A cysteine, the only one in the target sequence, sits on the strand that the starting binder pairs with. The target is an NADPH-dependent F420 reductase from Chloroflexota, possibly just one domain of it, and the binder is an 87-residue miniprotein.

Target: MEGDVVVCSDHAAAKKIVMDLADQIKDLRGVDGGSLANAKYVEQITPLLVNINRIYKTHSSIKIVGI

Starting binder: NSKSKLSEPVKVVAFFFARGEGPGPLSKITLDGKKKSVTFKKIRKPKSAKVRKQRKQLKKLAKKFAKEYYGEDVEIIDEDEEDDDDN

Here is the predicted structure of the unmutated complex.
């Protein structure tokens, strides 16, 4: 389990198809990210963790636990 | 042919995360049915050859999906071609 493809869309069928594409790739899975509006939140994970990594001088990452 | 052509103004945004590749997503893929376009944006550079291969595979599948569902005249906008592997 090496990675996630988080998919956001207001169109349920299209979202499912893209998640299924991600599932075809070894060690990737599709993850339902909710509505299209949620895309902006997912994108902002990067600058948050870049700043935290700078403060602690480390290479932290995140993972979704419980799914 | 395939699933069905999505002739509606459908938008899908996908973010690729890889474990151990640092903070947050590596790439953003935007499928825009209204514009009939697919945009690939690099957020961070993958360090691992495995992850670069995964990104390339995802890009290939997303292009194929876009052609199936938006039509052969879909516009491909690759804002980062760094790992475009032609081998």
């Amino acid at each position: 389990m090496e990675g996630d493809v988080v998919v956001c869309s207001d169109h349920a069928a299209a979202k499912k198809i893209v998640m299924d594409l991600a599932d075809q790739i070894k060690d990737l899975r599709g993850v339902d990210g909710g509505s299209l509006a949620n895309a902006k939140y997912v994108e902002q994970i990067t600058p948050l963790l870049v700043n935290i990594n700078r403060i602690y001088k480390t290479h932290s990452s995140i993972k979704i636990v419980g799914i | 042919n395939s699933k069905s052509k999505l002739s509606e103004p459908v938008k899908v945004v996908a973010f690729f995360f890889a474990r151990g590749e640092g903070p947050g997503p590596l790439s953003k893929i935007t499928l825009d049915g209204k514009k009939k376009s697919v945009t690939f944006k690099k957020i961070r550079k993958p360090k691992s050859a495995k992850v670069r291969k995964q990104r390339k595979q995802l890009k290939k599948l997303a292009k194929k999906f876009a052609k199936e569902y938006y039509g052969e005249d879909v516009e491909i906008i690759d804002e980062d071609e760094e790992d475009d592997d032609d081998n």

All structures and binding outcomes here are computed, not measured. Each candidate is compared with the parent, the best design so far. Substituted residues are always the binder's, and the residues they touch are the target's.

## Candidate 1

Q: Binder Leu6 touches target Ala14, Tyr69 touches Ile17, and Glu8 has no steady partner. What follows from isoleucine in place of Leu6, lysine in place of Glu8 and asparagine in place of Tyr69?

A: The set is predicted to be neutral, and the parent stays. None of the new residues holds a contact, so the old ones look dispensable.

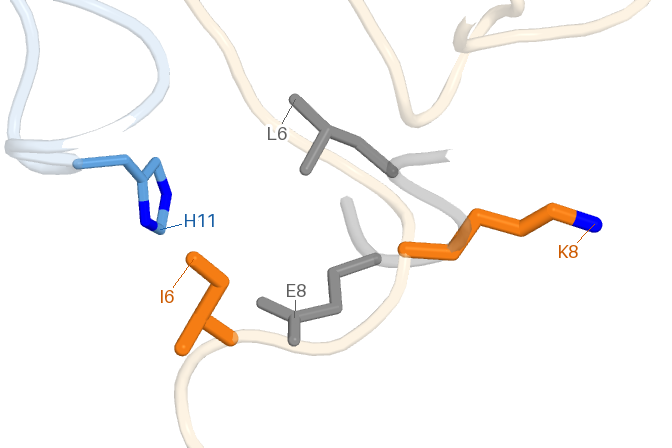
Isoleucine in place of Leu6 and lysine in place of Glu8 near target His11, with old side chains gray, new ones orange and target residues blue. Only one of the repeated predictions is pictured each time, with dashes for its possible hydrogen bonds; some don't hold up in repeat predictions, and the text doesn't count them.

## Candidate 2

Q: Phe65 lies against target Ile17 and Leu21, Pro25 grazes Val42 and Thr46, and Glu8 is free. What about isoleucine in place of Phe65, glutamate in place of Pro25 and leucine in place of Glu8?

A: The modelled interaction gets much weaker. Ile65 touches Val18 and Leu21, the other two touch nothing steadily, and binder Pro23 leaves Leu49 and Val50. Losing Pro25 may loosen that loop.

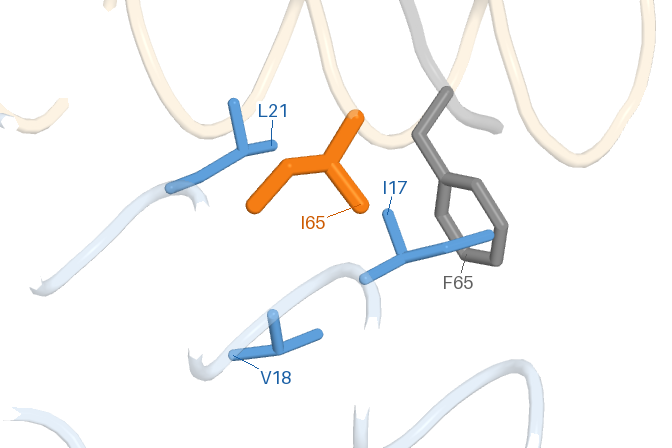
Isoleucine in place of Phe65, with target Ile17, Val18 and Leu21.

## Candidate 3

Q: Phe15 covers target Ala39, Val42 and Glu43; Gly24 skims Ile45, Thr46 and Leu49; Leu61 meets Leu21, Gln24 and Ile25. How do tyrosine in place of Phe15, leucine in place of Gly24 and tyrosine in place of Leu61 fare?

A: This is a poorer predicted binder. Tyr15 hydrogen-bonds to Glu43 and Leu24 reaches Thr46, but Tyr61 loses Leu21, a hydrophobic contact that may matter more.

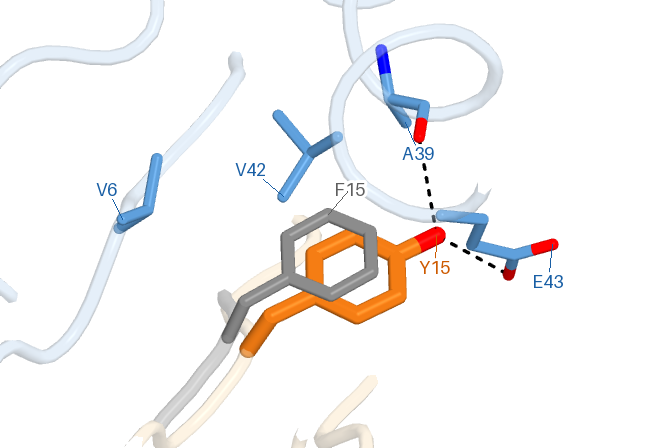
Tyrosine in place of Phe15, with target Ala39, Val42 and Glu43.

## Candidate 4

Q: Phe16 rests on target Leu28, and Lys50 touches Glu2 and forms a salt bridge with Asp27. What happens with leucine in place of Phe16, tyrosine in place of Lys50 and glutamine in place of the free Glu8?

A: The changes are predicted to be harmless, and the parent stands. Leu16 keeps Leu28, while Tyr50 hydrogen-bonds to Asp27, perhaps standing in for the salt bridge.

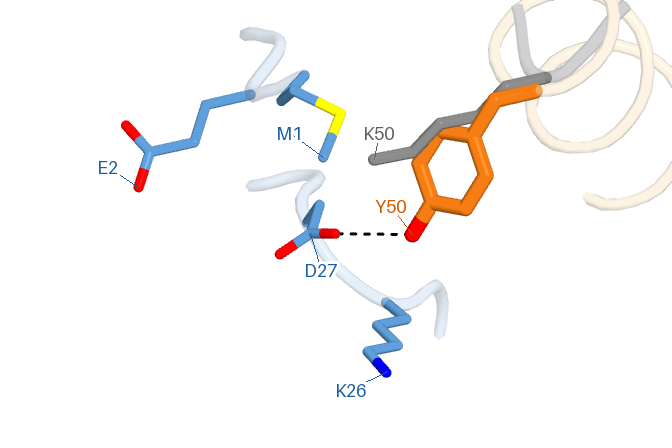
Tyrosine in place of Lys50, with target Glu2 and Asp27.

## Candidate 5

Q: Val12 contacts target Ser9, Ala14 and Val18, Lys50 pairs with Asp27, and Arg44 has no partner. What of alanine in place of Val12, phenylalanine in place of Lys50 and lysine in place of Arg44?

A: Together they are predicted to be deleterious. Ala12 hardly reaches the target, and Phe50 lies against Lys26 and Asp27 without a polar bond. Either could contribute.

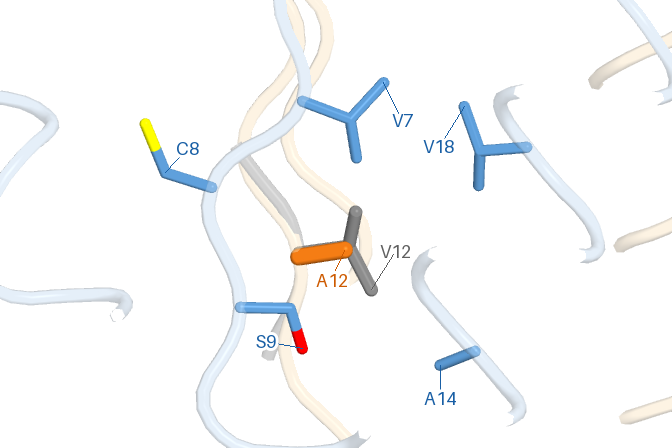
Alanine in place of Val12, with target Ser9, Ala14 and Val18.

## Candidate 6

Q: Val10 touches target His11, Phe16 touches Leu28, and Gln57 touches Ile25. What comes of leucine in place of Val10 and tryptophan in place of both Phe16 and Gln57?

A: Predicted binding weakens. Leu10 adds Ala14 and Trp16 adds Val5, but binder Gln54 loses Ile25 and Leu58 loses Val5. The bulky rings may crowd out the binder's helix.

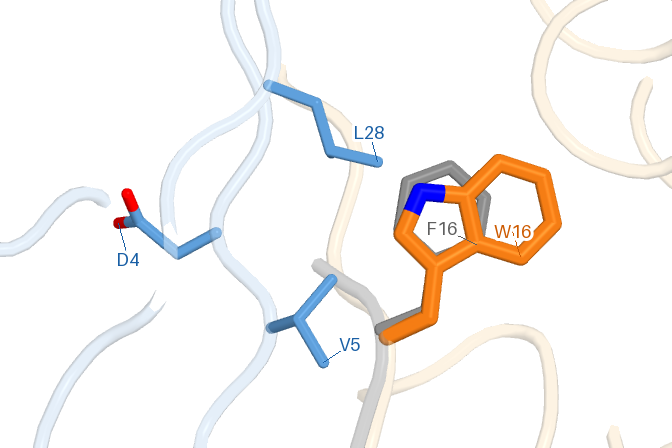
Tryptophan in place of Phe16, with target Val5 and Leu28.

## Candidate 7

Q: Leu6 touches target Ala14, the binder's own Ala14 touches Val7, and Arg19 bonds backbone to backbone with Glu2. What about alanine in place of Leu6, isoleucine in place of Ala14 and proline in place of Arg19?

A: The trio is predicted to be beneficial and is carried forward as the new parent. Ile14 reaches Val18, which binder Val12 gives up, and Ala6 makes no steady contact. Pro19 touches Glu2 but cannot donate a backbone hydrogen bond. A strand-friendly isoleucine and a stiffer loop may both help.

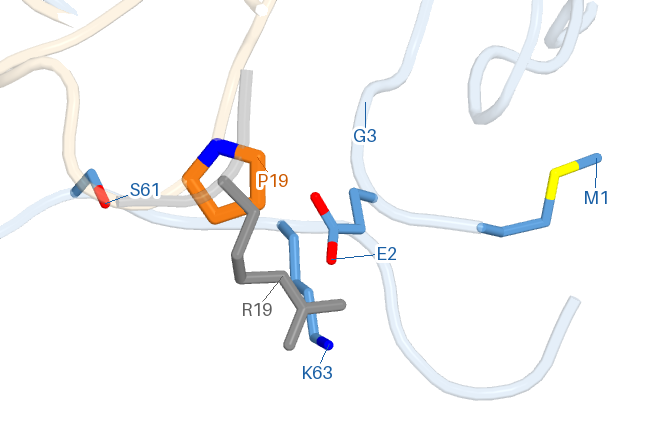
Proline in place of Arg19, with target Glu2, Ser61 and Lys63.

## Candidate 8

Q: Phe15 covers target Ala39, Val42 and Glu43, Lys28 forms a salt bridge with Glu43, and Leu31 grazes Val18. How do threonine in place of Phe15, glutamate in place of Lys28 and phenylalanine in place of Leu31 fare?

A: They give a far poorer predicted binder. Phe31 gains on Val18, but Thr15 covers only Val42 and Glu28 abandons Glu43. Lost packing and like-charge repulsion are plausible causes.

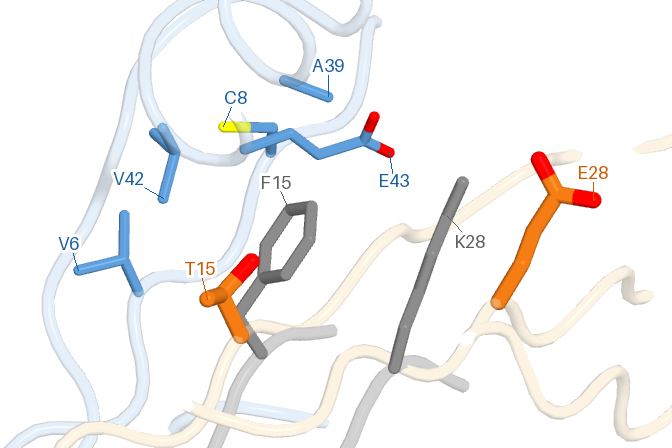
Threonine in place of Phe15 and glutamate in place of Lys28, with target Ala39, Val42 and Glu43.

## Candidate 9

Q: Pro19 touches target Glu2, Gly24 skims the helix around Thr46, and Leu61 meets Leu21 and Ile25. What follows from arginine in place of Pro19, histidine in place of Gly24 and valine in place of Leu61?

A: The modelled interaction gets weaker. His24 reaches Thr46, and Arg19 regains the backbone bond to Glu2 but brings positive charge near Lys63. Val61 loses Ile25, probably because it is too short.

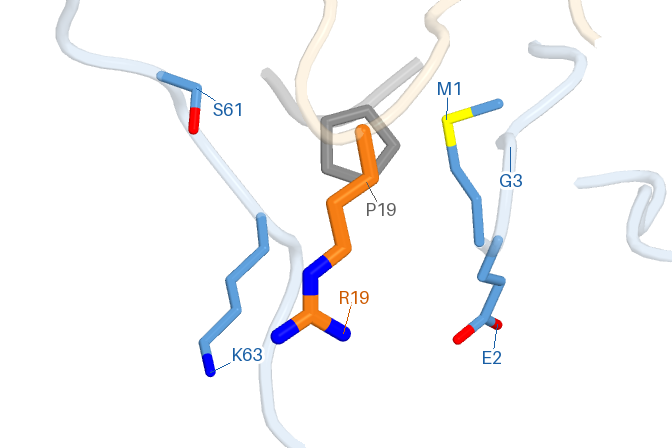
Arginine in place of Pro19, with target Glu2 and Lys63.

## Candidate 10

Q: Lys11 touches target Leu36, Gly22 brushes Ser60 and Ser61, and Lys28 pairs with Glu43. What of methionine in place of Lys11, alanine in place of Gly22 and tryptophan in place of Lys28?

A: This set is predicted to be harmful. Met11 keeps the old contacts and Ala22 only grazes Ser60. Trp28 touches Glu43 without a salt bridge, which suggests that the charge matters.

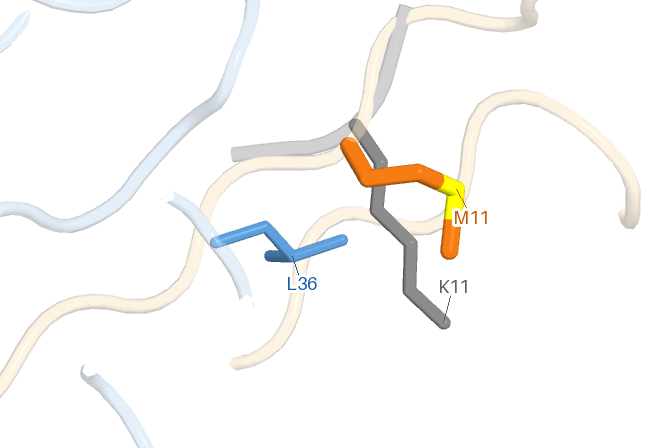
Methionine in place of Lys11, with target Leu36.

## Candidate 11

Q: Val10 touches target His11; Phe17 lies on Asp4, Val6, Val42 and Ile45; Lys50 pairs with Glu2 and Asp27. What happens with phenylalanine in place of Val10, histidine in place of Phe17 and isoleucine in place of Lys50?

A: The modelled interaction gets stronger, and this becomes the parent. Phe10 adds Ala14. His17 keeps the backbone pairing with Asp4 and hydrogen-bonds to the backbone of Ile62, while binder Pro19 bonds to Ser61. Ile50 has no steady contact, so anchoring this target loop may outweigh the lost salt bridges.

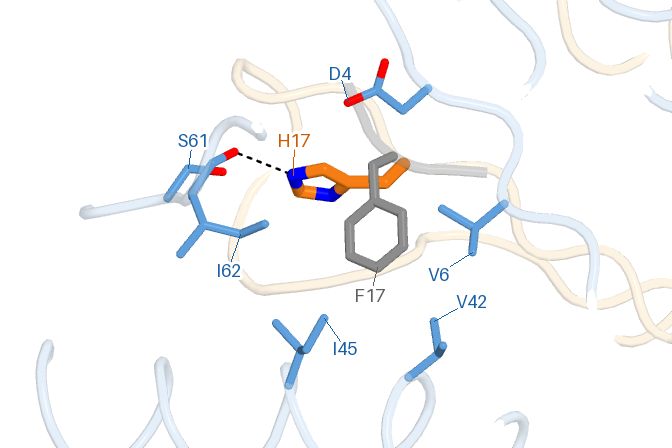
Histidine in place of Phe17, with target Asp4, Val6, Ser61 and Ile62.

## Candidate 12

Q: Ser7 is free, Val12 touches target Ser9, and Val13 pairs with the Cys8 backbone while touching Leu36 and Ala39. What does isoleucine in place of all three do?

A: The effect is predicted to be neutral, leaving the parent unchanged. Ile12 adds Ala14 and Ile13 keeps valine's contacts. Either branched side chain seems to suit this strand.

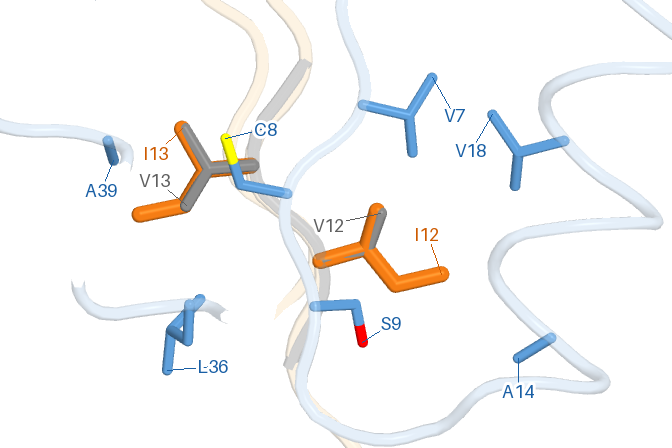
Isoleucine in place of Val12 and Val13, with target Cys8, Ser9, Ala14 and Leu36.

## Candidate 13

Q: His17 bonds to target Ile62, Pro25 grazes the helix around Ile45, and Phe65 spans Ala14, Ile17, Val18 and Leu21. What about leucine in place of His17, serine in place of Pro25 and arginine in place of Phe65?

A: The result is a poorer predicted binder. Leu17 trades Ile62 for Asp4, Val6 and Ile45, and Ser25 loses touch. Arg65 keeps only Ile17 and Leu21, a hydrophobic patch that probably suits its charge badly.

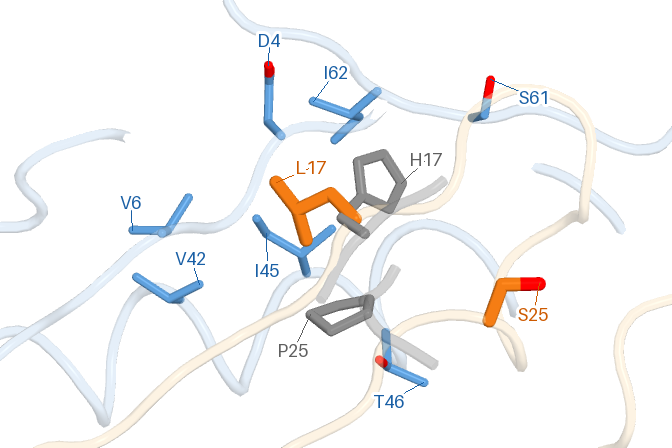
Leucine in place of His17 and serine in place of Pro25, with target Val6, Ile45 and Ile62.

## Candidate 14

Q: Phe10 touches target His11 and Ala14, Phe15 covers Ala39, Val42 and Glu43, and Gln57 touches Ile25. How do leucine in place of Phe10, tyrosine in place of Phe15 and arginine in place of Gln57 fare?

A: They are predicted to be deleterious. All keep their partners, and Tyr15 adds hydrogen bonds to Ala39 and Glu43. Binder Lys28 no longer packs against Glu43 and Pro19 releases Ser61, but the contacts give no clear cause.

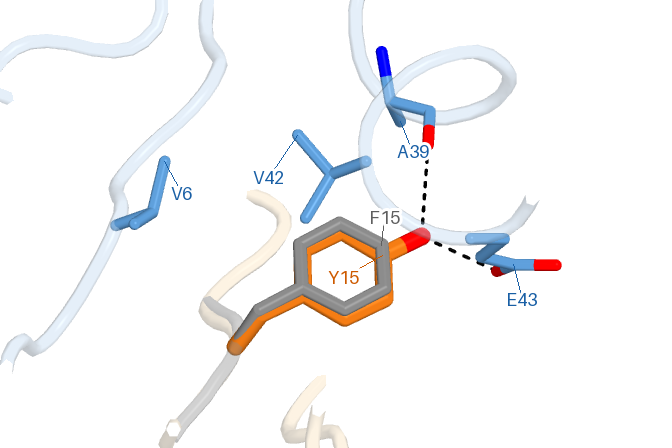
Tyrosine in place of Phe15, with target Ala39, Val42 and Glu43.

## Candidate 15

Q: Pro19 bonds to target Ser61, Pro25 grazes the helix around Ile45, and Leu61 meets Leu21 and Ile25. What comes of leucine in place of Pro19, arginine in place of Pro25 and glutamine in place of Leu61?

A: Predicted binding falls sharply. Leu19 turns to Glu2 and Lys63, Arg25 has no steady partner, Gln61 loses Ile25, and binder His17 loses its bond to Ile62. Removing both prolines may unsettle the loop.

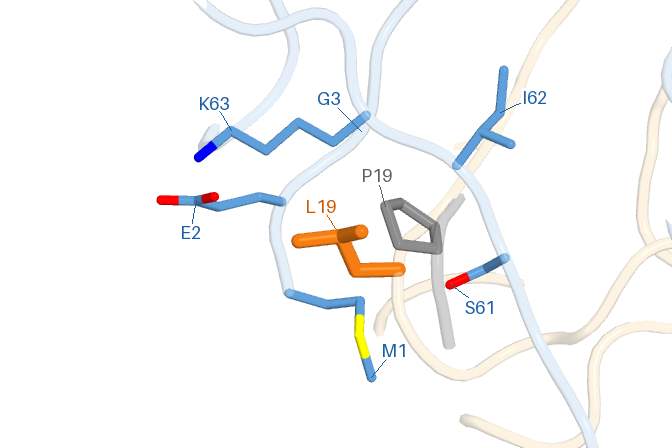
Leucine in place of Pro19, with target Glu2, Ser61 and Lys63.

## Candidate 16

Q: Phe10 touches target His11 and Ala14, Val12 touches Ser9, and His17 bonds to Ile62. What of valine in place of Phe10, isoleucine in place of Val12 and phenylalanine in place of His17?

A: The modelled interaction weakens. Val10 loses Ala14, Ile12 adds Ala14 and Val18, and Phe17 resumes its old packing, without the Ile62 bond. Since Ile12 is tolerated in candidate 12, the two reversions are the likelier cause.

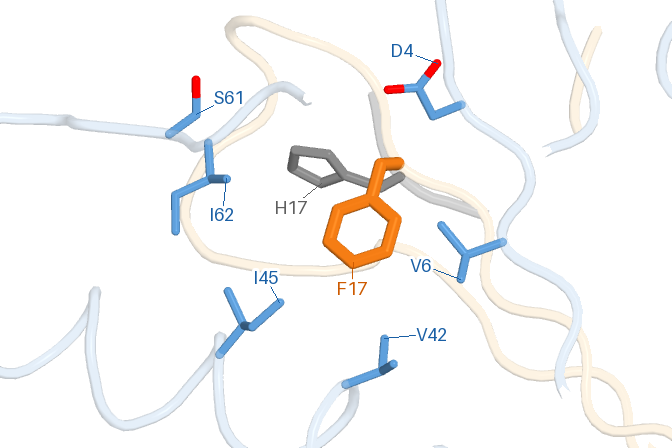
Phenylalanine in place of His17, with target Val6, Val42, Ile45 and Ile62.

## Candidate 17

Q: Phe16 rests on target Leu28, Leu31 grazes Val18, and Gln57 touches Ile25. What follows from tyrosine in place of Phe16, threonine in place of Leu31 and isoleucine in place of Gln57?

A: The set is predicted to be very harmful. Tyr16 adds Val5, but Thr31 and Ile57 make little or no contact. The binder shifts, pulling its Phe15 off Ala39 and Glu43. New hydroxyls at hydrophobic positions may disturb the packing.

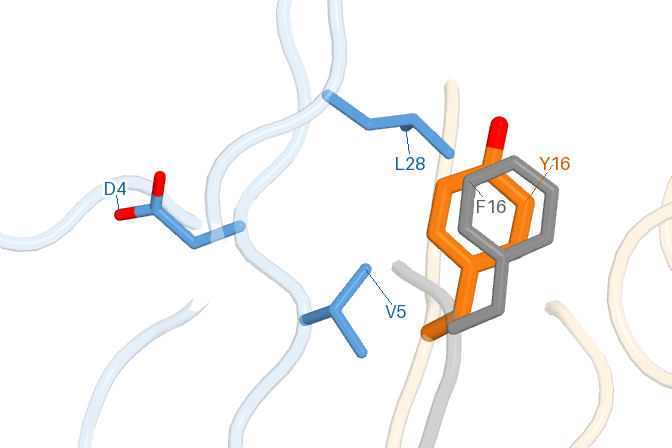
Tyrosine in place of Phe16, with target Val5 and Leu28.

## What the target wants

The best design is candidate 11, a far better predicted binder than the start, with a confidently modelled interface. It carries Ala6, Phe10, Ile14, His17, Pro19 and Ile50.

Final binder: NSKSKASEPFKVVIFFHAPGEGPGPLSKITLDGKKKSVTFKKIRKPKSAIVRKQRKQLKKLAKKFAKEYYGEDVEIIDEDEEDDDDN

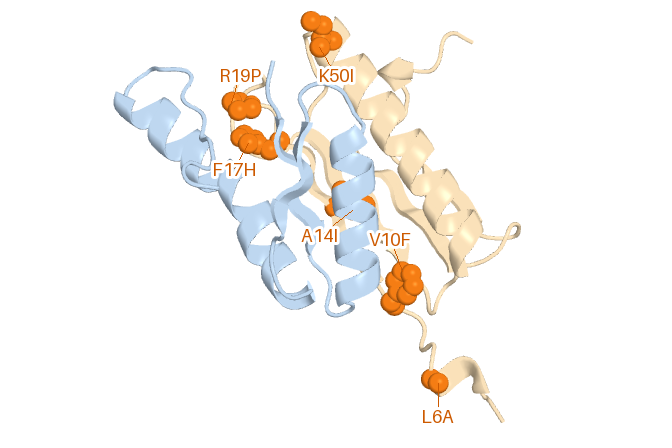
The final complex, with the target pale blue, the binder pale orange and the side chains changed from the start as orange spheres.

Substitutions come in groups, so each position's role is an inference. The predictions favor a binder strand paired with target Asp4, Val6 and Cys8. Along it they favor valine or isoleucine at binder positions 12 and 13, isoleucine at 14, phenylalanine at 15, phenylalanine or leucine at 16, and histidine at 17 to bond with target Ile62.

Around that strand, they favor binder Phe10 against target His11 and Ala14, a loop that keeps its prolines and glycines, and a positive Lys28 facing target Glu43. Binder Gln57, Leu61 and Phe65 cover the hydrophobic face running from target Ala14 to Ile25, while the charge at binder position 50 appears dispensable.

The predictions argue against shrinking binder positions 12 or 15, putting tyrosine at 15 or 16 or tryptophan at 16, removing the charge at 28, and placing polar side chains at 61 or 65.